The binder covers an exposed strand edge on a DUF1330 domain-containing protein from Pseudomonas, together with the neighboring sheet face and part of a helix. Its first strand pairs with that edge, its second helix lies alongside, and a long loop reaches across to another target strand.

Target sequence: MHLIEIFLPLNTNDGTPQPVELFRRVREQLAEQFGGVTAFTRNPAKGISLLEGNERSEDDIIVYEVMVEAVDRLWWQSYKRDLEERFHQEKILIRAAAVKIIS

Starting binder sequence: MEELEKEIEKLMKKPVKNLDEAEDVAREIAEAIAKNPEVKGALLVARESDIPPSQFEVIDDEDGENVRILSKQVAPGLQIDVVIWLRQ

Modelled complex:
């Protein structure tokens, strides 16, 4: 099993709120692909982004977590690019960790 | 880059009691990162979590060797994650 974490900012870099529909669509897509997703929206993470130049941005971050049996890297790389375009971000963090299944 | 990673690890050992203090540590780490010319960008996240950090691999379309991840449970229920993208 692998734990996938997806880090999505609440705002664009200029402070404009992301449309709620973007987050709803992410949840729908992950549920369709993997059968479920956990979103940490009630206690969002606190994020600090360092951008090129001397730009610094602080924002709340929604962390989506998905458990998958195998990591399809091509699928996740493609999905990452889609998220970057839709959320107006140069980089969206997606990371994976192998987790032990205790059974 | 080794010097920066050692500084980040030292900052992550500072005692914290709550999420606000963890975020303050993350700001100190961000200041240290901002001084390093090798860094293209970074994301620092402070959050409540009881799940111990594990070894993560970043999913990137270009070059995973240009990414550094430092994550630590800095207190019970509190985690700081640091992701650094390096210049080529």
């Amino acid at each position: 099993m692998h734990l996938i974490e997806i880090f999505l900012p609440l705002n664009t870099n200029d402070g404009t709120p992301q449309p709620v529909e973007l987050f709803r669509r992410v949840r729908e897509q992950l549920a369709e692909q993997f059968g479920g997703v956990t979103a940490f929206t009630r206690n969002p993470a606190k994020g600090i982004s360092l951008l090129e130049g001397n730009e610094r941005s602080e924002d709340d971050i929604i962390v989506y977590e998905v458990m998958v049996e195998a990591v399809d890297r091509l699928w996740w790389q493609s999905y990452k690019r889609d998220l970057e375009e839709r959320f107006h971000q140069e980089k969206i963090l997606i990371r994976a960790a192998a987790v032990k299944i205790i059974s | 880059m080794e010097e920066l990673e050692k500084e980040i690890e030292k900052l992550m050992k500072k005692p914290v009691k709550n999420l606000d203090e963890a975020e303050d540590v993350a700001r100190e780490i961000a200041e240290a990162i901002a001084k390093n010319p090798e860094v293209k960008g970074a994301l620092l996240v402070a959050r409540e979590s009881d799940i111990p950090p594990s070894q993560f691999e970043v999913i990137d379309d270009e070059d995973g060797e240009n990414v550094r991840i430092l994550s630590k449970q800095v207190a019970p229920g509190l985690q700081i994650d640091v992701v650094i993208w390096l210049r080529q």

All structures and binding outcomes here come from computation, not from experiment. Each design is compared with the baseline, the best binder so far, and substitutions are always at binder positions.

Problem: What follows from changing A to Y at position 26, in the second helix?

Solution: Predicted binding is about the same. Alanine only grazes the target's I48, whereas tyrosine lies against target K46, G47 and I48 and hydrogen bonds to the G47 backbone. However, the binder's R27 loses its contact with I48, which may offset the gain. The starting binder remains the baseline.

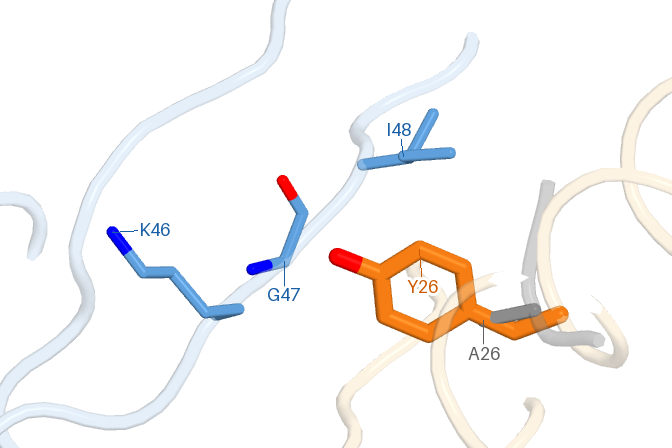
A (gray) to Y (orange) at position 26, with target K46, G47 and I48 in blue. Throughout, dashed lines are the polar contacts of just the one model drawn; some don't hold up in repeat predictions, and the text doesn't count them.

Problem: How does a design fare with L to F at position 44 and A to Y at position 46, in the first strand, plus D to L at loop position 60?

Solution: It is a poorer predicted binder and is set aside. Both aromatic residues preserve the strand pairing and add packing, against target L50 and K46 respectively. Leucine cannot keep aspartate's salt bridge to target K91, and the binder's E23 and A30 lose contacts. The rings may crowd that helix, though no substitution can be blamed individually.

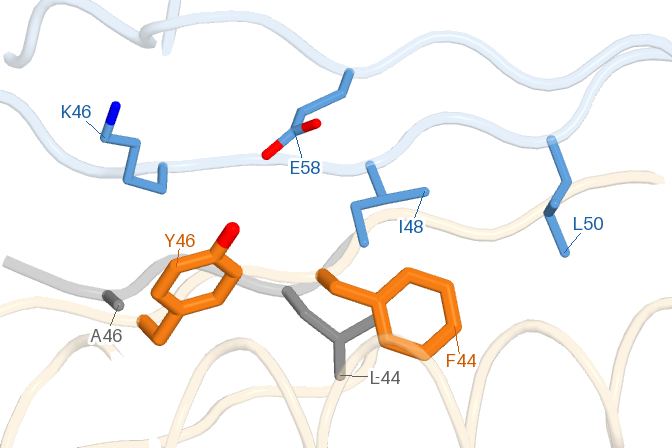
L to F at position 44 and A to Y at position 46, near target K46, I48 and L50.

Problem: What happens with D to E at position 60 alone?

Solution: The prediction hardly moves, so aspartate stays. The longer glutamate retains the backbone hydrogen bond to target Q77 but loses the salt bridge to K91, suggesting that this bridge is dispensable.

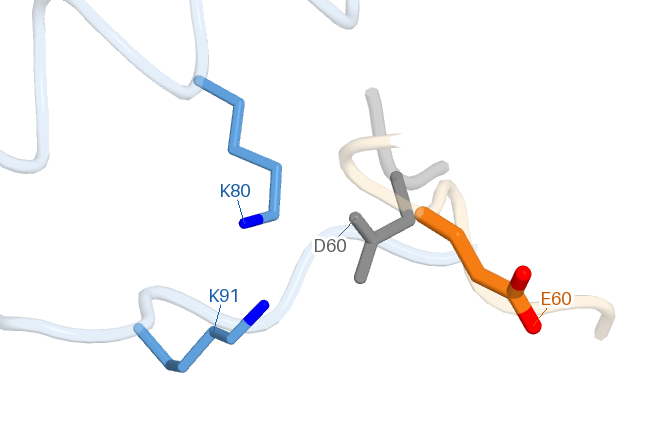
D to E at position 60, beside target K80 and K91.

Problem: The first strand receives G to T at position 41 and L to K at position 43. What is the effect?

Solution: The pair gives a better predicted binder and becomes the baseline. Threonine hydrogen bonds to the backbone of target L50, which glycine only brushed. Lysine trades leucine's packing against target L93 for hydrogen bonds to S49, Q89 and the K91 backbone. Its long chain and terminal amine seem suited to reaching these polar groups, although either substitution could supply the gain.

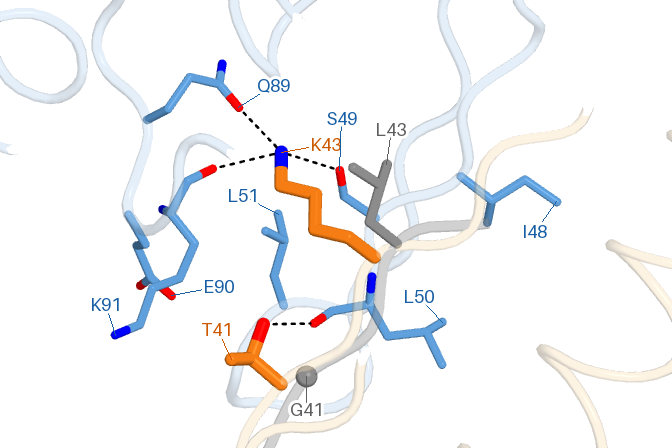
L to K at position 43 and G to T at position 41, among target S49, L50, Q89 and K91.

Problem: What comes of E to F at helix position 23, with R to F at position 47 and E to Y at position 48 in the first strand?

Solution: This is a better predicted binder, and all three substitutions carry forward. At position 23, a glutamate close to the target's like-charged E58 gives way to a ring spanning K46, G47, I48 and E58. Position 47 gives up salt bridges to target E5 and E65 but keeps F7 and A45, and now packs against R95 instead of placing a positive charge nearby. The binder's Y48 settles against target N43. Less repulsion and more packing plausibly explain the joint result.

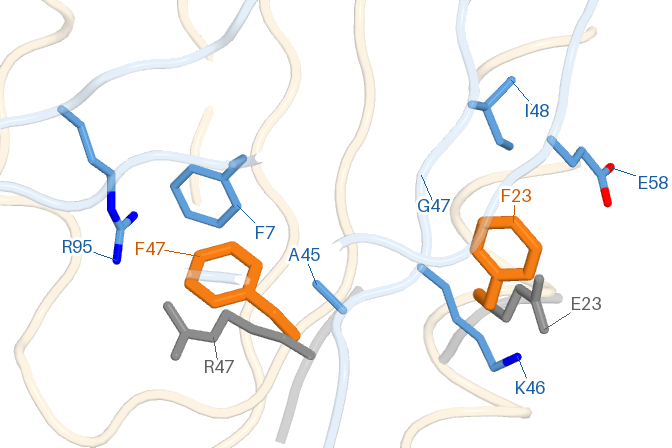
R to F at position 47 and E to F at position 23, with target F7, A45, I48, E58 and R95.

Problem: Does F to T at loop position 56 alter the prediction?

Solution: The design is a comparable predicted binder, and the baseline stands. Threonine keeps phenylalanine's contacts with target R95 and A97 while losing E5 and A96, so a large ring appears unnecessary here.

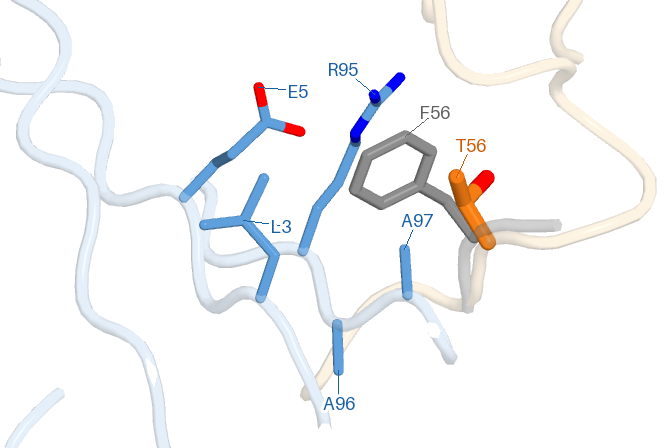
F to T at position 56, near target E5, R95, A96 and A97.

Problem: How do A to I at helix position 26 and D to S at loop position 61 perform together?

Solution: They leave predicted binding roughly level, and neither is kept. Isoleucine reaches farther than alanine, onto target G47 and I48. Serine replaces salt bridges to target K80, R81 and K91 with hydrogen bonds to K80 and R81. The effects may cancel, or both may be small.

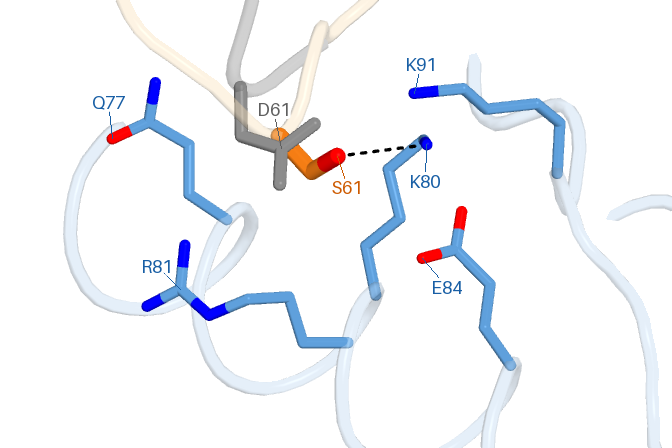
D to S at position 61, facing target K80, R81 and K91.

Problem: What about A to V at helix position 30 with E to D at loop position 62?

Solution: The result is an equivalent predicted binder, leaving the baseline in place. Valine keeps alanine's contact with target I48 but loses L50, and the shorter aspartate gives up the salt bridge to target K91. New contacts elsewhere, including binder A34 against target L50, may compensate.

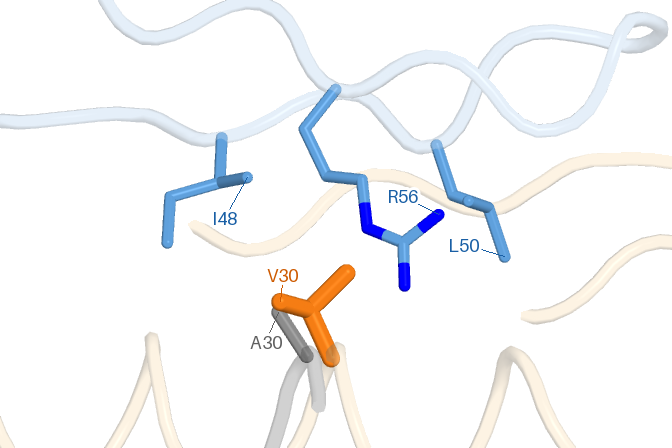
A to V at position 30, beside target I48, L50 and R56.

Problem: What does E to D at position 31, in the second helix, do?

Solution: Predicted binding is essentially unchanged, and glutamate stays. Aspartate forms a salt bridge with target R56, which glutamate scarcely contacts, while the binder's D60 loses its bridge to target K91. A new charge pair need not bring a net benefit.

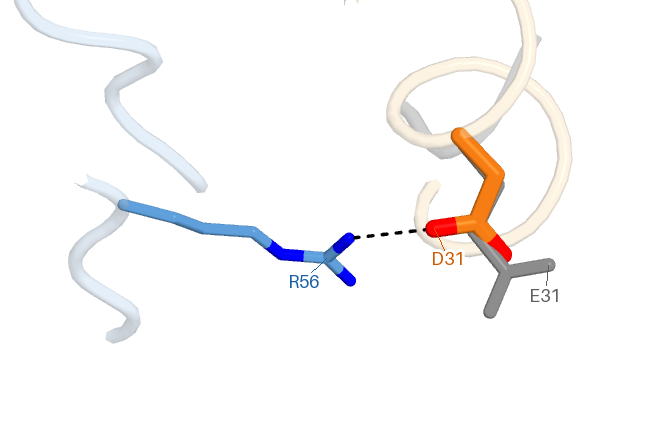
E to D at position 31, next to target R56.

Problem: A design combines F to L at position 23 and R to K at position 27, in the helix, with I to D at loop position 59. How does it compare?

Solution: It is a poorer predicted binder and is dropped. Leucine still contacts target K46 and I48, and lysine preserves the salt bridge to target E58. Position 59 changes most: isoleucine packs against target W76, I94 and A96 and pairs with the I94 backbone, and aspartate loses all of this. A charge in that hydrophobic patch is the likeliest cause, though it is not tested alone.

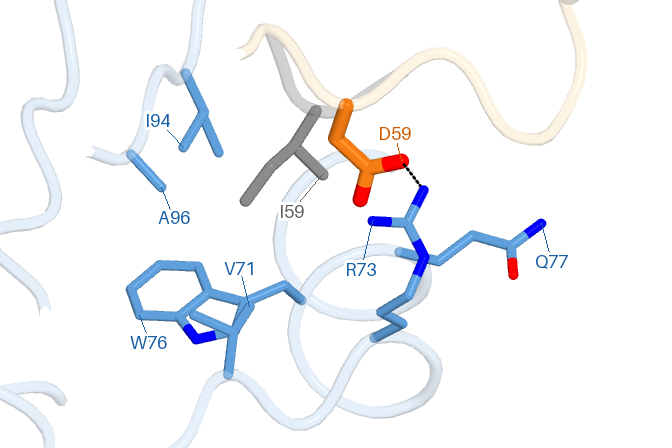
I to D at position 59, among target W76, I94 and A96.

Problem: What follows from D to L at position 81, in the third strand?

Solution: A better predicted binder results, and it becomes the baseline. Aspartate's salt bridge to target R95 is exchanged for packing against L93, which the binder's K43 and V83 now also contact. Covering this nonpolar spot on the sheet appears to be worth more than the charge pair.

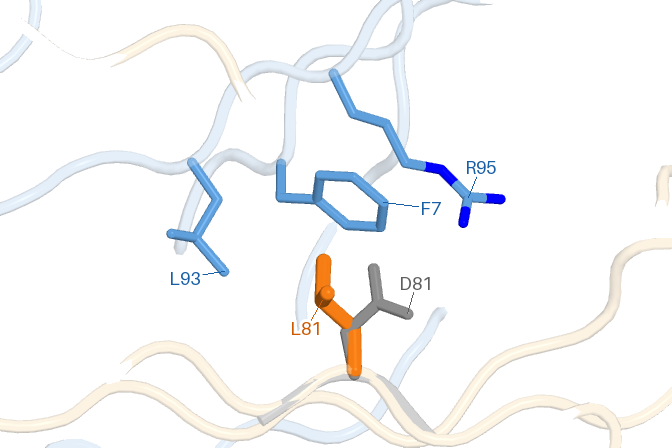
D to L at position 81, with target F7, L93 and R95.

Problem: How does the binder respond to K to H at strand position 43, with F to V at position 56 and E to K at position 57 in the loop?

Solution: It becomes a poorer predicted binder, so the baseline holds. Histidine lacks lysine's hydrogen bonds to target S49, Q89 and K91. Valine retains only target R95, and the charge reversal at position 57 breaks the salt bridge to target R73. Since position 56 tolerates threonine, the other two substitutions are the stronger suspects.

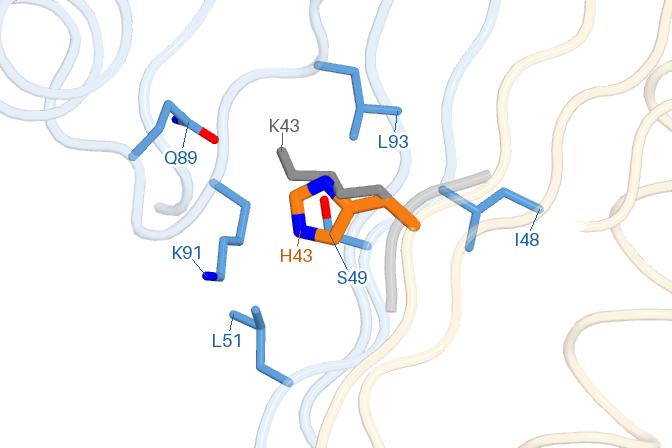
K to H at position 43, near target S49, Q89, K91 and L93.

Problem: What happens when F to L at position 23 is made by itself?

Solution: The design is a similar predicted binder, and phenylalanine stays. Leucine loses target G47 and E58 but still covers K46 and I48, which seems sufficient. This points to position 27 or 59 as the source of the earlier loss in the design containing this leucine.

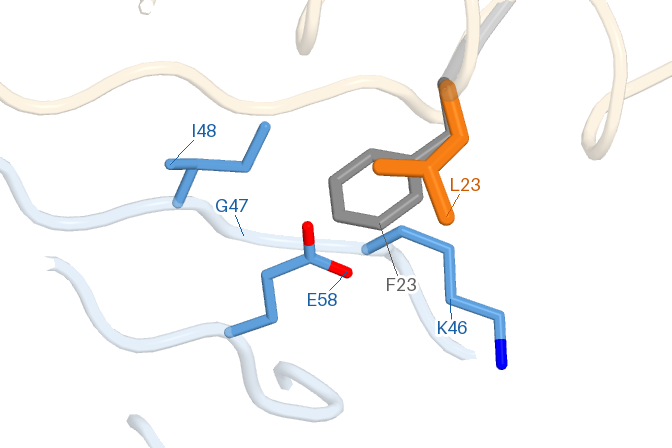
F to L at position 23, alongside target K46, G47, I48 and E58.

Problem: What is the effect of D to W at position 20 and A to F at position 30, in the helix, plus E to W at loop position 57?

Solution: Predicted binding stays about level, and none is adopted. The binder's W20 rests on target K46, and its F30 extends to target S49 and R56. Position 57 swaps the salt bridge to target R73 for packing against H2, V71, A96 and A97. Meanwhile, binder I33 and A42 lose target L50, so the added bulk may largely redistribute contact.

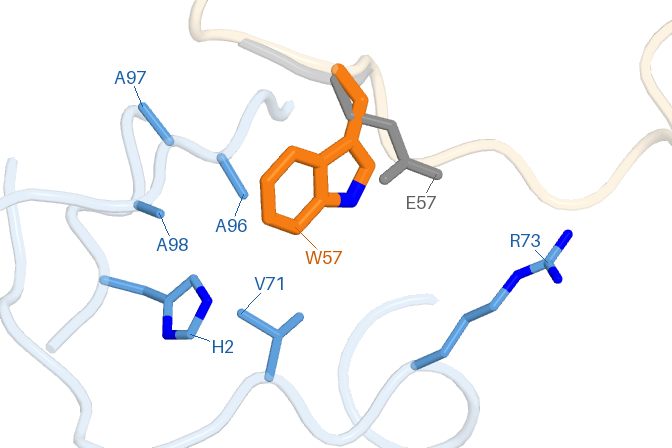
E to W at position 57, with target H2, V71, R73, A96 and A97.

Problem: How does a design with L to V at strand position 44 and Q to P at loop position 55 fare?

Solution: This one is a poorer predicted binder and is not kept. Valine maintains backbone pairing but loses leucine's packing against target I48 and L50. Position 55 has little contact either way, yet proline could constrain the loop, and neighboring binder F56 loses target E5. Either substitution could be responsible.

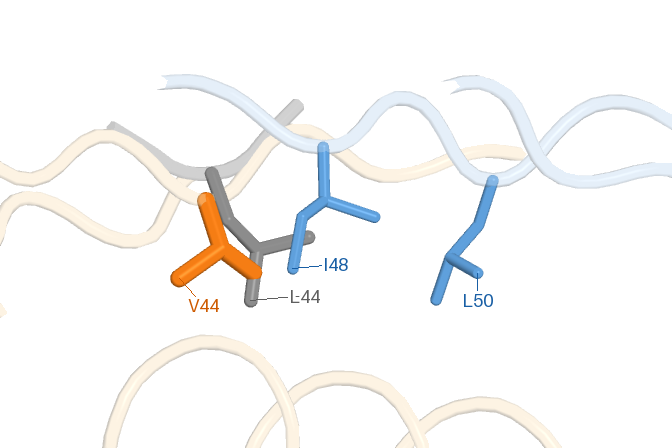
L to V at position 44, beside target I48 and L50.

Problem: What comes of R to Y at position 27 and A to Y at position 30, in the helix, with Q to L at loop position 55?

Solution: The design is neither a better nor a poorer predicted binder, so the baseline remains. The binder's Y27 hydrogen bonds to target R56, removing a like-charge pairing but sacrificing the salt bridge to E58. Its Y30 spreads onto target S49 and R56 as other binder residues lose L50, while position 55 stays peripheral. These trades appear to balance.

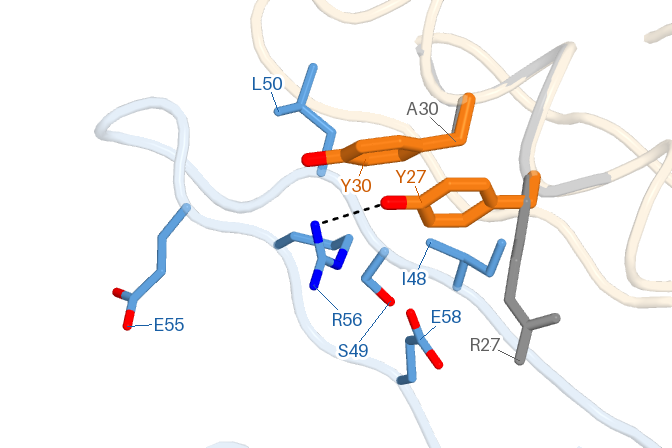
A to Y at position 30 and R to Y at position 27, near target I48, L50, R56 and E58.

Problem: What do L to W at helix position 19 and V to W at loop position 58 do together?

Solution: They make a poorer predicted binder and are discarded. Position 19 extends its contact from target K46 to P44 and A45. At position 58, where valine makes only glancing contact, tryptophan presses against target F7, L93, I94 and R95. These gains do not explain the decline, but binder T41 and K43 lose hydrogen bonds to the target backbone, hinting that the bulk disturbs the fit.

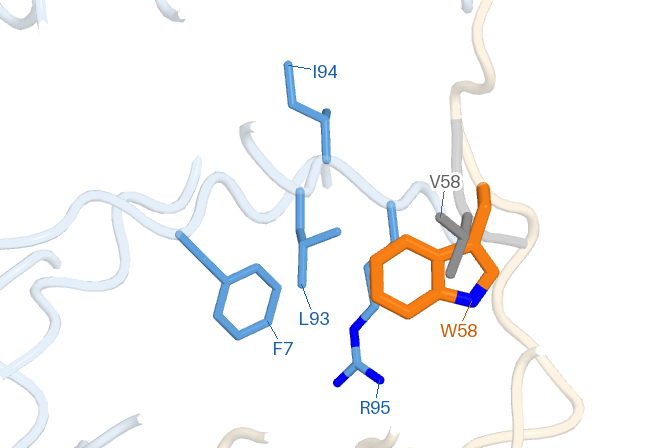
V to W at position 58, among target F7, L93, I94 and R95.

The best design overall is a far better predicted binder than the start, with a confidently modelled interface. It carries F23, T41, K43, F47, Y48 and L81.

Its sequence: MEELEKEIEKLMKKPVKNLDEAFDVAREIAEAIAKNPEVKTAKLVAFYSDIPPSQFEVIDDEDGENVRILSKQVAPGLQILVVIWLRQ

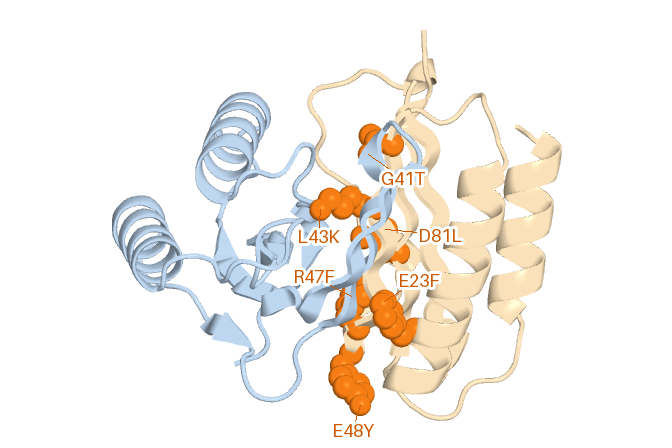
The whole final complex, with the target pale blue, the binder pale orange and side chains that differ from the start as orange spheres.

Against this target, the predictions favor a binder that pairs its backbone with the strand edge through positions 42, 44 and 46, and with target A96 and I94 through positions 57 and 59. Around that framework they favor hydrophobic side chains: most clearly leucine at position 81 against target L93, and probably leucine at 44 and isoleucine at 59. Threonine at 41 and lysine at 43 are favored as a hydrogen-bonding pair. Aromatic residues at 23, 47 and 48 are favored as a group, although leucine serves about as well at 23.

Extra bulk at positions 26 and 30 brings no evident predicted benefit, and position 56 can be smaller. The changes to avoid, each seen only in combination, are a charge at 59, histidine at 43 with lysine at 57, valine at 44 with proline at 55, aromatic rings at both 44 and 46, and tryptophans at both 19 and 58.